Designing a nanobody against bacterial regulator of ribonuclease activity B

The surface this nanobody covers on regulator of ribonuclease activity B spans a helical flank, several neighbouring strands and the loops beside them. It is rich in aspartate and glutamate, with aliphatic and aromatic side chains among them.

Target sequence: MSLDMQEWRAETTAIVNELLADGSNPDLEYDIEHHFACQDFDQLEKAAVDLFKAGFEVTDAEEMELDDGAPIFCFDATIERKLDIETIVADIEKMLPILKKYGVDYDGWGTYFQE

Starting nanobody: EVQLVESGGGVVQPGGSLRLSCAASGFTFSRYAMYWYRQAAGIERELIASITQNGITYYADSVKGRFTISRDNSENTMYLQMNSLRAEDTGLYYCVKPLNGSRRFTPDDANGHWGQGTLVTVSS

This is the structural model for those sequences.
Amino acid sequence: MSLDMQEWRAETTAIVNELLADGSNPDLEYDIEHHFACQDFDQLEKAAVDLFKAGFEVTDAEEMELDDGAPIFCFDATIERKLDIETIVADIEKMLPILKKYGVDYDGWGTYFQE
Amino acid sequence: EVQLVESGGGVVQPGGSLRLSCAASGFTFSRYAMYWYRQAAGIERELIASITQNGITYYADSVKGRFTISRDNSENTMYLQMNSLRAEDTGLYYCVKPLNGSRRFTPDDANGHWGQGTLVTVSS
């Protein structure tokens, strides 16, 4: 648990710093998109409901493929945040118990560049 | 400095196969989703395939079932295996690294590092 959060904090720090160094406007709010995947559609859908209840916008699940051709289901959860490392990390900490409960993989987050 | 170098393009007859490579340097390759785009002459560039850090793939409908994206993180290389090539597959093929924070499957065209491209020509 704490090792996973240390890794996600380091990743979030890297993403935020690269966006700001490339000229992203720090005063704007961004749609922070968190990416989720699970081979079990029903468990993924339950996780999406709990993320929605936790305050995130959620997308419909889509079927994608693993690189071996096996199906996997994916959705995103989004929330508006400034590019603030501690705020985004706090959101990830809030998500992890939900993901563990349903066995859903977290694939990280991204957003769009804005000047 | 991010560098993306595509190779493996060439001239092939319809029904043929090619394997494209993208050699990446200047960033931690295993940390990023990677994309293949193509551009036919006079047409807007098109996302054709992507692969996440964890191996989740996307294919445009026009190539699904014929193209296979893969990556080798130990070699910092992404691949595109193109089978059953058609004349409409002719174009310049680009390897793309998103900026951090790009969306998994539909990156903004203005946001990323692009290679120089490798030309694929399918002609009878």

Every structure and effect described here is a computer prediction, and none is a measurement. Residues are numbered sequentially along each chain, without an antibody numbering scheme. Each variant is made from and compared with the working design, meaning the best binder so far.

1. T57R changes a CDR2 threonine that hydrogen-bonds to the backbone of target Glu65 and rests against Asp67. Predicted affinity is about the same, and the starting design stays. Arginine keeps the backbone pairing and forms a salt bridge with target Asp67, but binder Gly55 loses its backbone bond to that residue, so gains and losses may cancel.

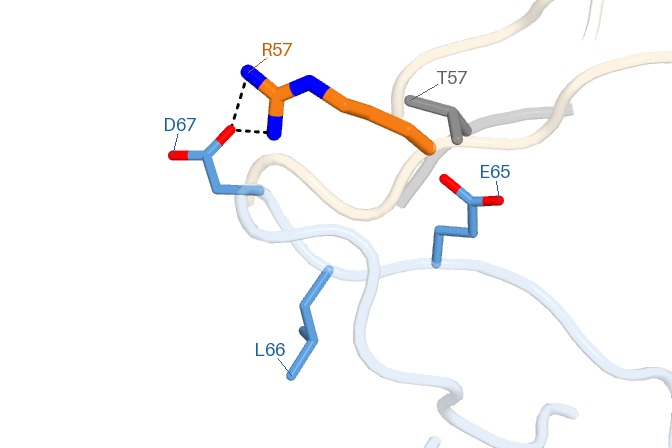
T57R beside target Glu65, Leu66 and Asp67, with the old side chain gray, the new one orange and target residues blue. Each close-up shows one of several predicted models, with close polar atoms joined by dashes; the discussion ignores those that don't recur across predictions.

2. R31Q/I56E/L99I replaces an arginine paired with target Glu11, an isoleucine nestled against Met64, Ile72 and Cys74, and a leucine grazing Asp22 and Phe113. The predicted loss is large. No reliable binding arrangement emerges. Forcing a charged glutamate onto a nonpolar patch is a plausible cause, though the other substitutions may contribute.

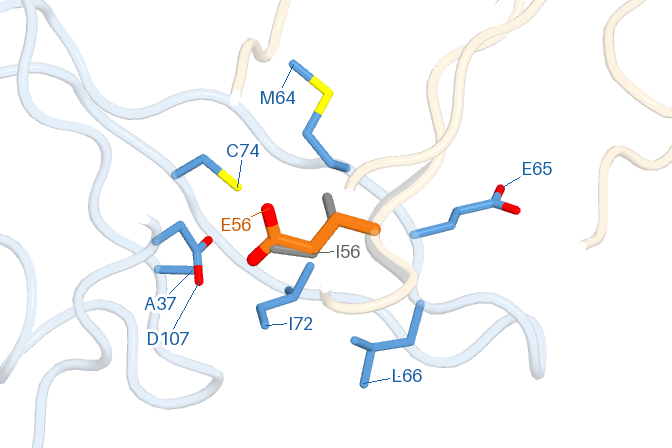
I56E laid onto the earlier design's pose, near target Met64, Ile72 and Cys74.

3. R31G/Y32H/N111S alters the CDR1 residues that bond to target Glu11 and Glu18, plus a CDR3 asparagine lying against target Phe113. Predicted affinity hardly moves, so the variant is set aside. Those contacts fade and the binder shifts, bringing its Leu99 against target Glu18 and its Arg103 into a salt bridge with target Asp76, which may compensate.

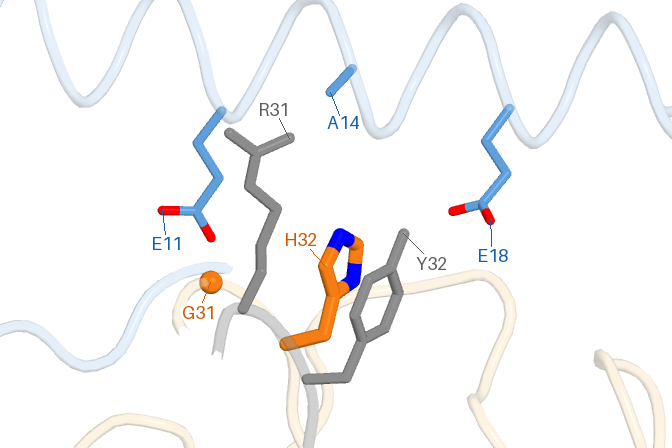
R31G and Y32H with target Glu11, Ala14 and Glu18.

4. L99R/G101Y/N111F changes the leucine near target Asp22, a glycine bonded to the backbone of target Thr111, and the asparagine against target Phe113. There is no clear predicted gain or loss, and nothing is kept. In a shifted pose, binder Arg99 pairs with target Asp22 and binder Tyr101 meets target His35. Binder Arg103 lets go of target Glu33 and Tyr112, perhaps offsetting the new contacts.

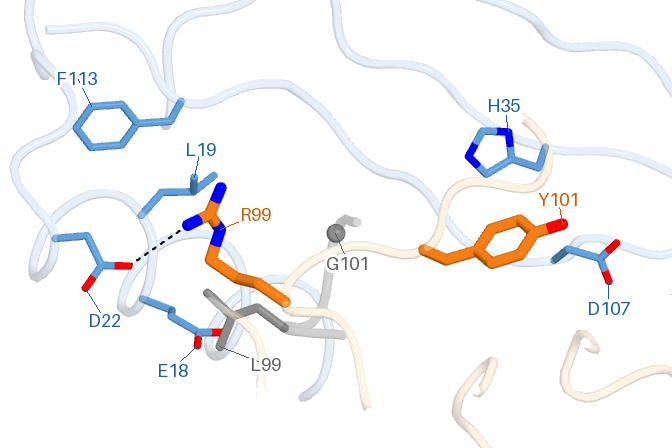
G101Y and L99R near target Glu18, Asp22 and His35, with the old binder laid onto the new pose.

5. N111G removes the side chain that touches target Phe113. Predicted affinity holds level, leaving the working design as it is. Glycine makes no lasting contact, which suggests that the asparagine contributes little.

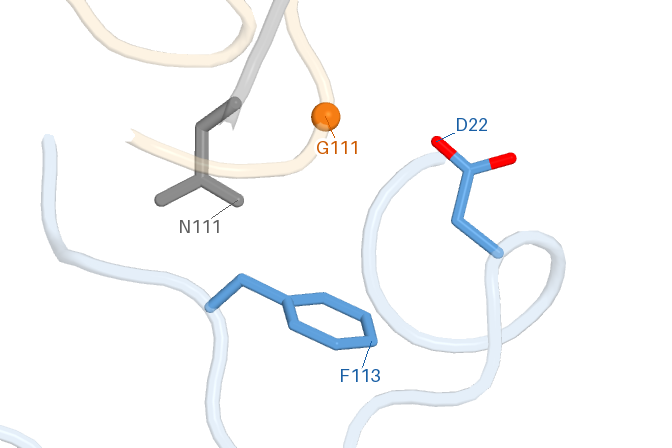
N111G with target Asp22 and Phe113.

6. G55K/R104K/F105W replaces a glycine bonded to the backbone of target Asp67, an arginine touching His35 and bridging to Asp76 and Asp107, and a phenylalanine against Met64. Predicted affinity rises, and this becomes the working design. Binder Lys55 keeps the backbone bond and also leans on target Asp67, while binder Thr106 reaches target Tyr112. The new Lys104 and Trp105 have little hold on the target. Lysine may suit the acidic loop, but the contacts do not fully explain the gain, and no single substitution can be credited.

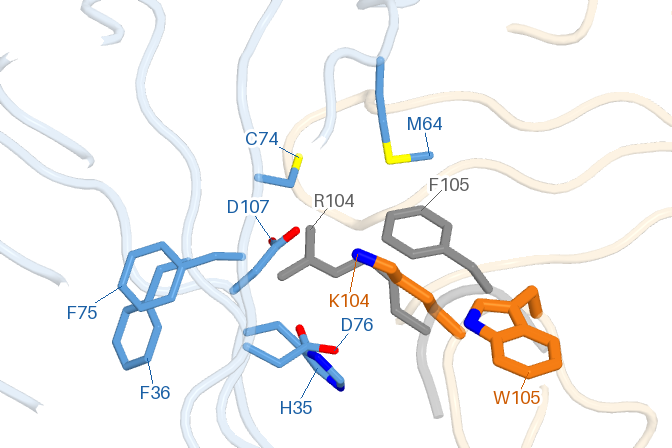
R104K and F105W with target His35, Met64, Asp76 and Asp107.

7. K55G/N100F/K104R reverts the lysines beside target Asp67 and Asp76 and replaces a CDR3 asparagine that brushes target Ile15 and Gly110. Predicted affinity falls sharply. The binder can no longer be placed with confidence. Since the reversions restore residues that the starting design accommodates, the bulky phenylalanine is the likeliest cause, although it is not tested alone.

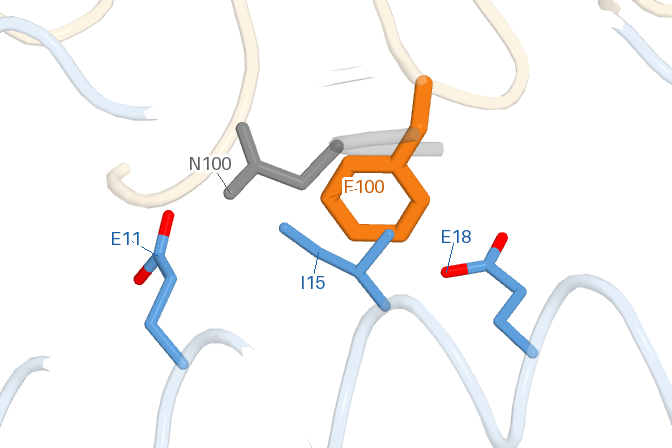
N100F with target Glu11, Ile15 and Glu18.

8. N111F puts an aromatic ring where asparagine now only skims target Asp22 and Phe113. The prediction is essentially unchanged, and asparagine stays. The ring finds no steady partner, so hydrophobic bulk alone seems to offer nothing here.

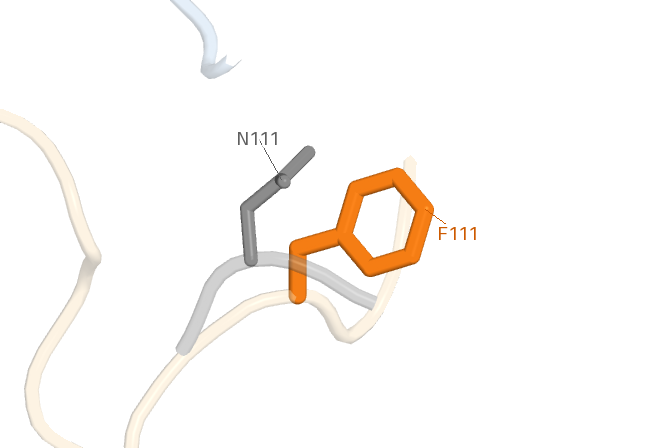
N111F, with the old binder laid onto the new pose and no target residue close enough to draw.

9. R103S shortens a CDR3 arginine that has no stable target contact in the working design. Predicted affinity stays about where it is, and the substitution is not carried forward. Serine hydrogen-bonds to target His35, but such bonds may do little more than replace those made with water.

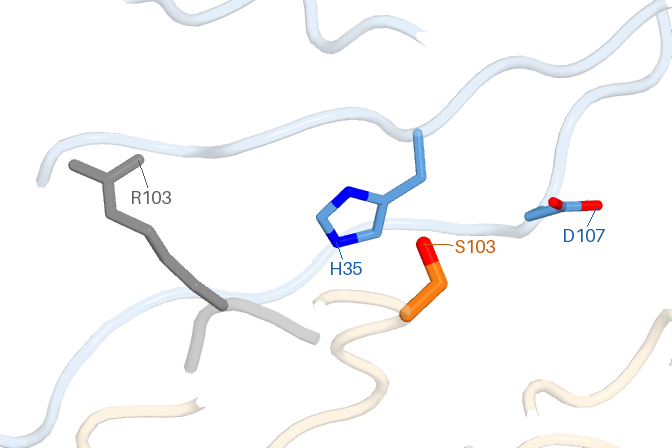
R103S near target His35 and Asp107, with the old binder laid onto the new pose.

10. N100A trims the asparagine lying loosely by target Ile15 and Gly110. No real change in affinity is predicted, so asparagine remains. Alanine makes similarly glancing contacts. Taken with variant 7, this suggests a site that accepts a small side chain but may lack room for a large one.

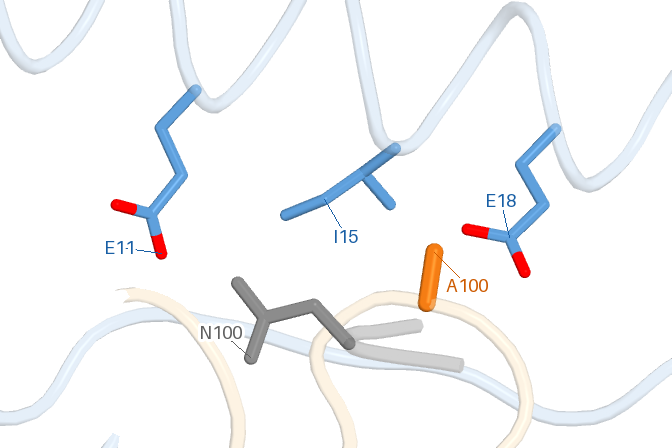
N100A with target Glu11, Ile15 and Glu18.

11. N111R lengthens the asparagine at the fringe of target Asp22 and Phe113 and adds a positive charge. The result is a predicted gain, and Arg111 joins the working design. It forms a salt bridge with target Asp22 and lies against Phe113. Reach combined with charge probably supplies what glycine and phenylalanine do not.

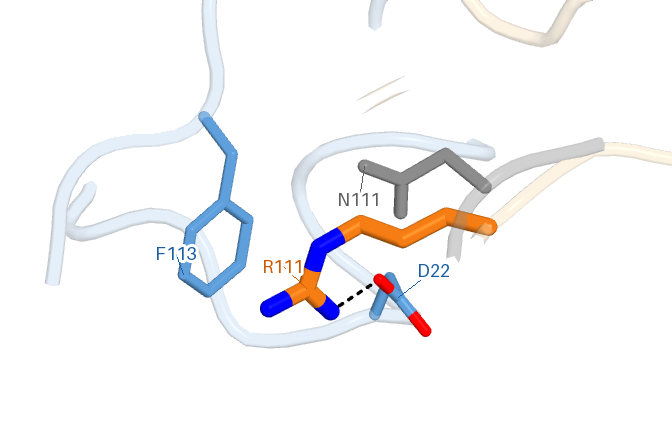
N111R with target Asp22 and Phe113.

12. T57K/R103M/R111N changes the threonine bonded to target Glu65, an arginine now resting on His35, and the arginine paired with Asp22. A large predicted loss follows. Binder Lys57 bridges to target Asp67, and binder Met103 contacts target His35, Met64 and Cys74. However, the Asp22 salt bridge disappears, as does the backbone bond from binder Lys55 to target Asp67. Undoing Arg111 likely accounts for part of the loss.

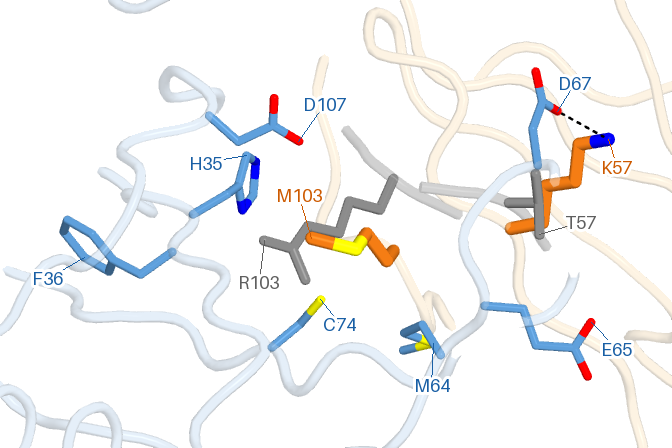
R103M and T57K with target His35, Met64, Glu65, Asp67 and Cys74.

13. T57R again replaces the threonine beside target Glu65 and Asp67, now in a binder carrying the substitutions of variants 6 and 11. Predicted affinity falls steeply. Arginine retains the main-chain pairing with target Glu65, but threonine's side-chain bond is gone, and binder Lys55 loses its backbone bond to target Asp67. The contrast with variant 1 suggests that this binder depends more on the precise fit of CDR2.

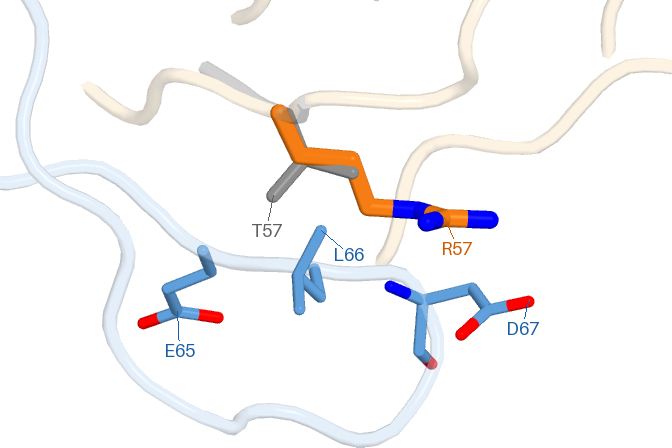
T57R with target Glu65, Leu66 and Asp67.

14. Q53K/I56N/R111L alters a glutamine bonded to the backbone of target Asp107, the isoleucine on the nonpolar patch around Met64, and the arginine at Asp22. The predicted loss is severe, with no dependable pose to inspect. As in variant 2, a polar residue replaces binder Ile56, which points to that patch as important. Leucine also cannot pair with target Asp22, so the cause may be shared.

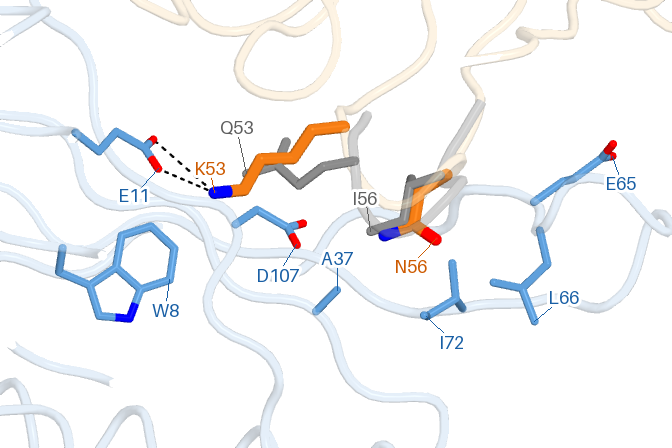
I56N and Q53K with target Trp8, Glu11, Ile72 and Asp107.

15. N54S/K55G/R111G shrinks an asparagine bonded to target Tyr106 and Asp107, the lysine on Asp67, and the arginine on Asp22 and Phe113. Predicted affinity falls a long way. Binder Ser54 still bonds to target Asp107 and binder Gly55 to target Asp67, but the close packing, the Tyr106 bond and the salt bridge are lost. The remaining hydrogen bonds apparently cannot make up for them.

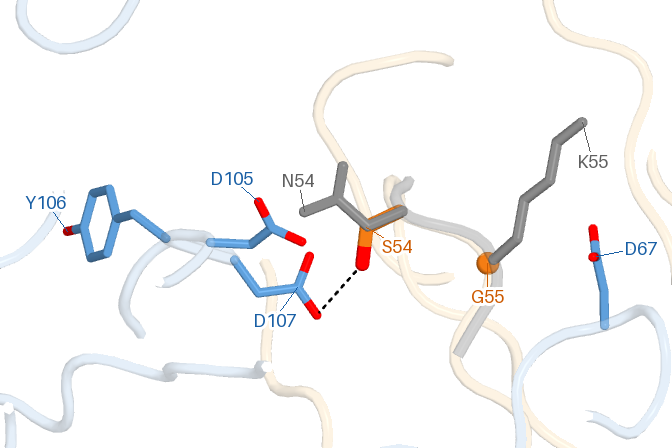
N54S and K55G with target Asp67, Asp105, Tyr106 and Asp107.

16. S102E places an acid in CDR3 where serine lightly touches target His35. Predicted affinity falls. Glutamate settles against target Tyr112, while binder Leu99 loses contact with target Glu18. An extra negative charge is probably unwelcome on such an acidic surface.

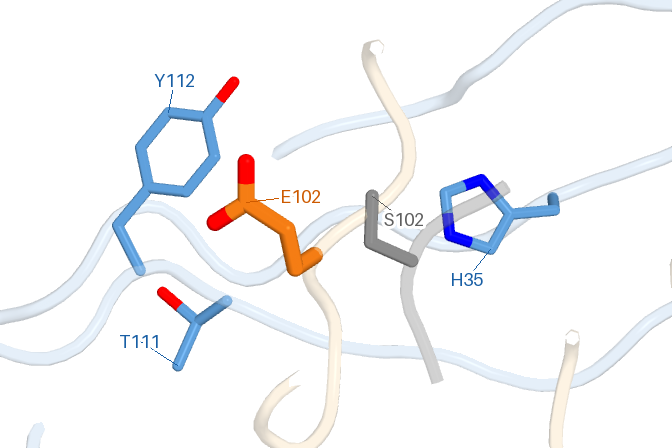
S102E with target His35, Thr111 and Tyr112.

17. G101N gives a side chain to a glycine in loose contact with target His35, Trp109 and Gly110. This brings a predicted gain, and the working design takes on Asn101. Its backbone hydrogen-bonds to target His35 and to the backbone of Trp109. In CDR1, Arg31 pairs with target Glu7 and Tyr32 engages target Glu11 and Ile15. Asparagine may favor a loop shape that presents the main chain well.

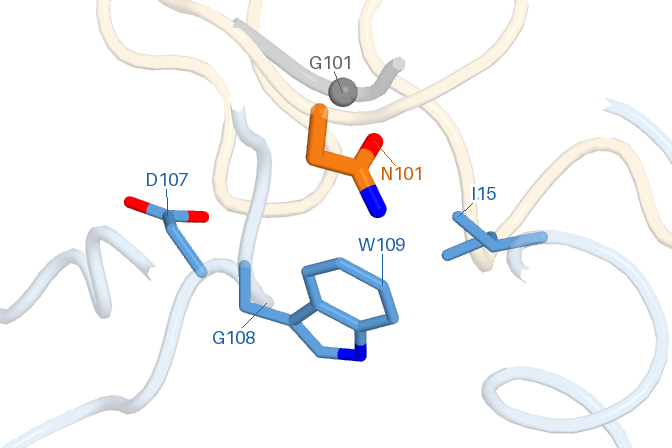
G101N with target Ile15, Asp107, Gly108 and Trp109.

18. T57R, with Asn101 now in the binder, replaces the threonine that still bonds to the backbone of target Glu65. Predicted affinity falls heavily. Arginine gains a salt bridge and a hydrogen bond with target Asp67, yet threonine's side-chain bond is lost and binder Tyr32 releases target Glu11 and Ile15. A local charge pair seems a poor exchange for the wider fit.

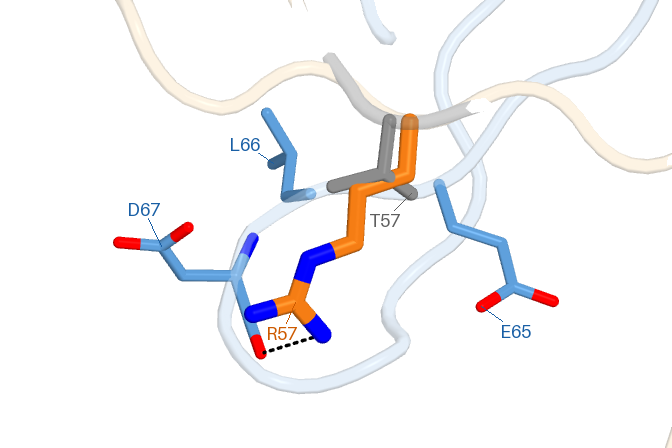
T57R beside target Glu65, Leu66 and Asp67.

19. T106E changes a CDR3 threonine that now has no persistent target contact. The outcome is a predicted loss, so threonine stays. Glutamate finds no partner either, and direct contacts do not explain the result. Longer-range repulsion from the acidic target is possible, as in variant 16.

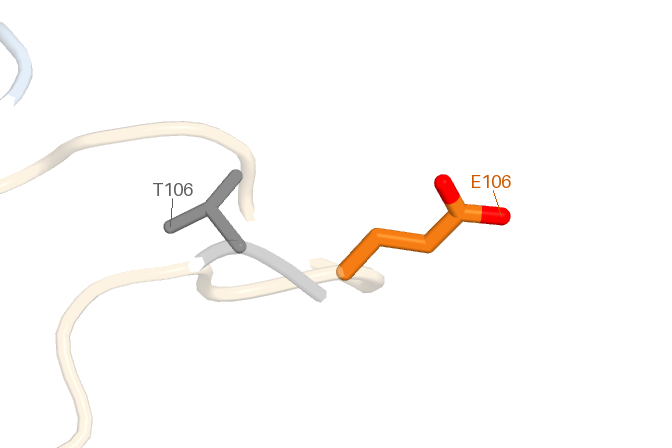
T106E, with the old binder laid onto the new pose and no target residue near enough to draw.

The best design is variant 17, which carries G55K/G101N/R104K/F105W/N111R. Its predicted affinity is far above that of the start, and its interface is modelled with confidence.

Final sequence: EVQLVESGGGVVQPGGSLRLSCAASGFTFSRYAMYWYRQAAGIERELIASITQNKITYYADSVKGRFTISRDNSENTMYLQMNSLRAEDTGLYYCVKPLNNSRKWTPDDARGHWGQGTLVTVSS

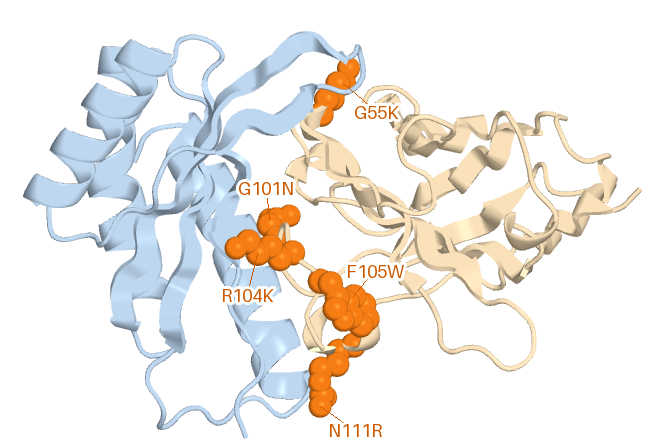
The whole final complex, with the target pale blue, the binder pale orange and side chains that differ from the start as orange spheres.

The predictions favor a CDR2 that fits closely along target Met64 to Asp67. On the binder, this means a hydrophobic residue like Ile56 for target Met64, Ile72 and Cys74, flanked by the backbone bonds of Lys55 and Thr57, whose short hydroxyl side chain also bonds to the target backbone. The binder's polar Thr52 and Asn54 hold target Asp107.

In CDR3, they favor a compact residue at 100, asparagine at 101 with its backbone bonded to target His35 and Trp109, and arginine at 111 to reach target Asp22 and Phe113. Binder Arg31, Tyr32 and Arg103 also make contacts in the final model, though earlier designs tolerate their replacement. Lys55, Lys104 and Trp105 enter the binder together, so their separate worth is unknown.

The predictions disfavor glutamate at binder positions 102 and 106, and a long basic residue at 57 in the improved designs. On the weaker evidence of combined substitutions, they also disfavor a polar residue at 56 and a large ring at 100. Positive charge appears useful on this acidic target where it reaches a partner without disturbing the fit around it.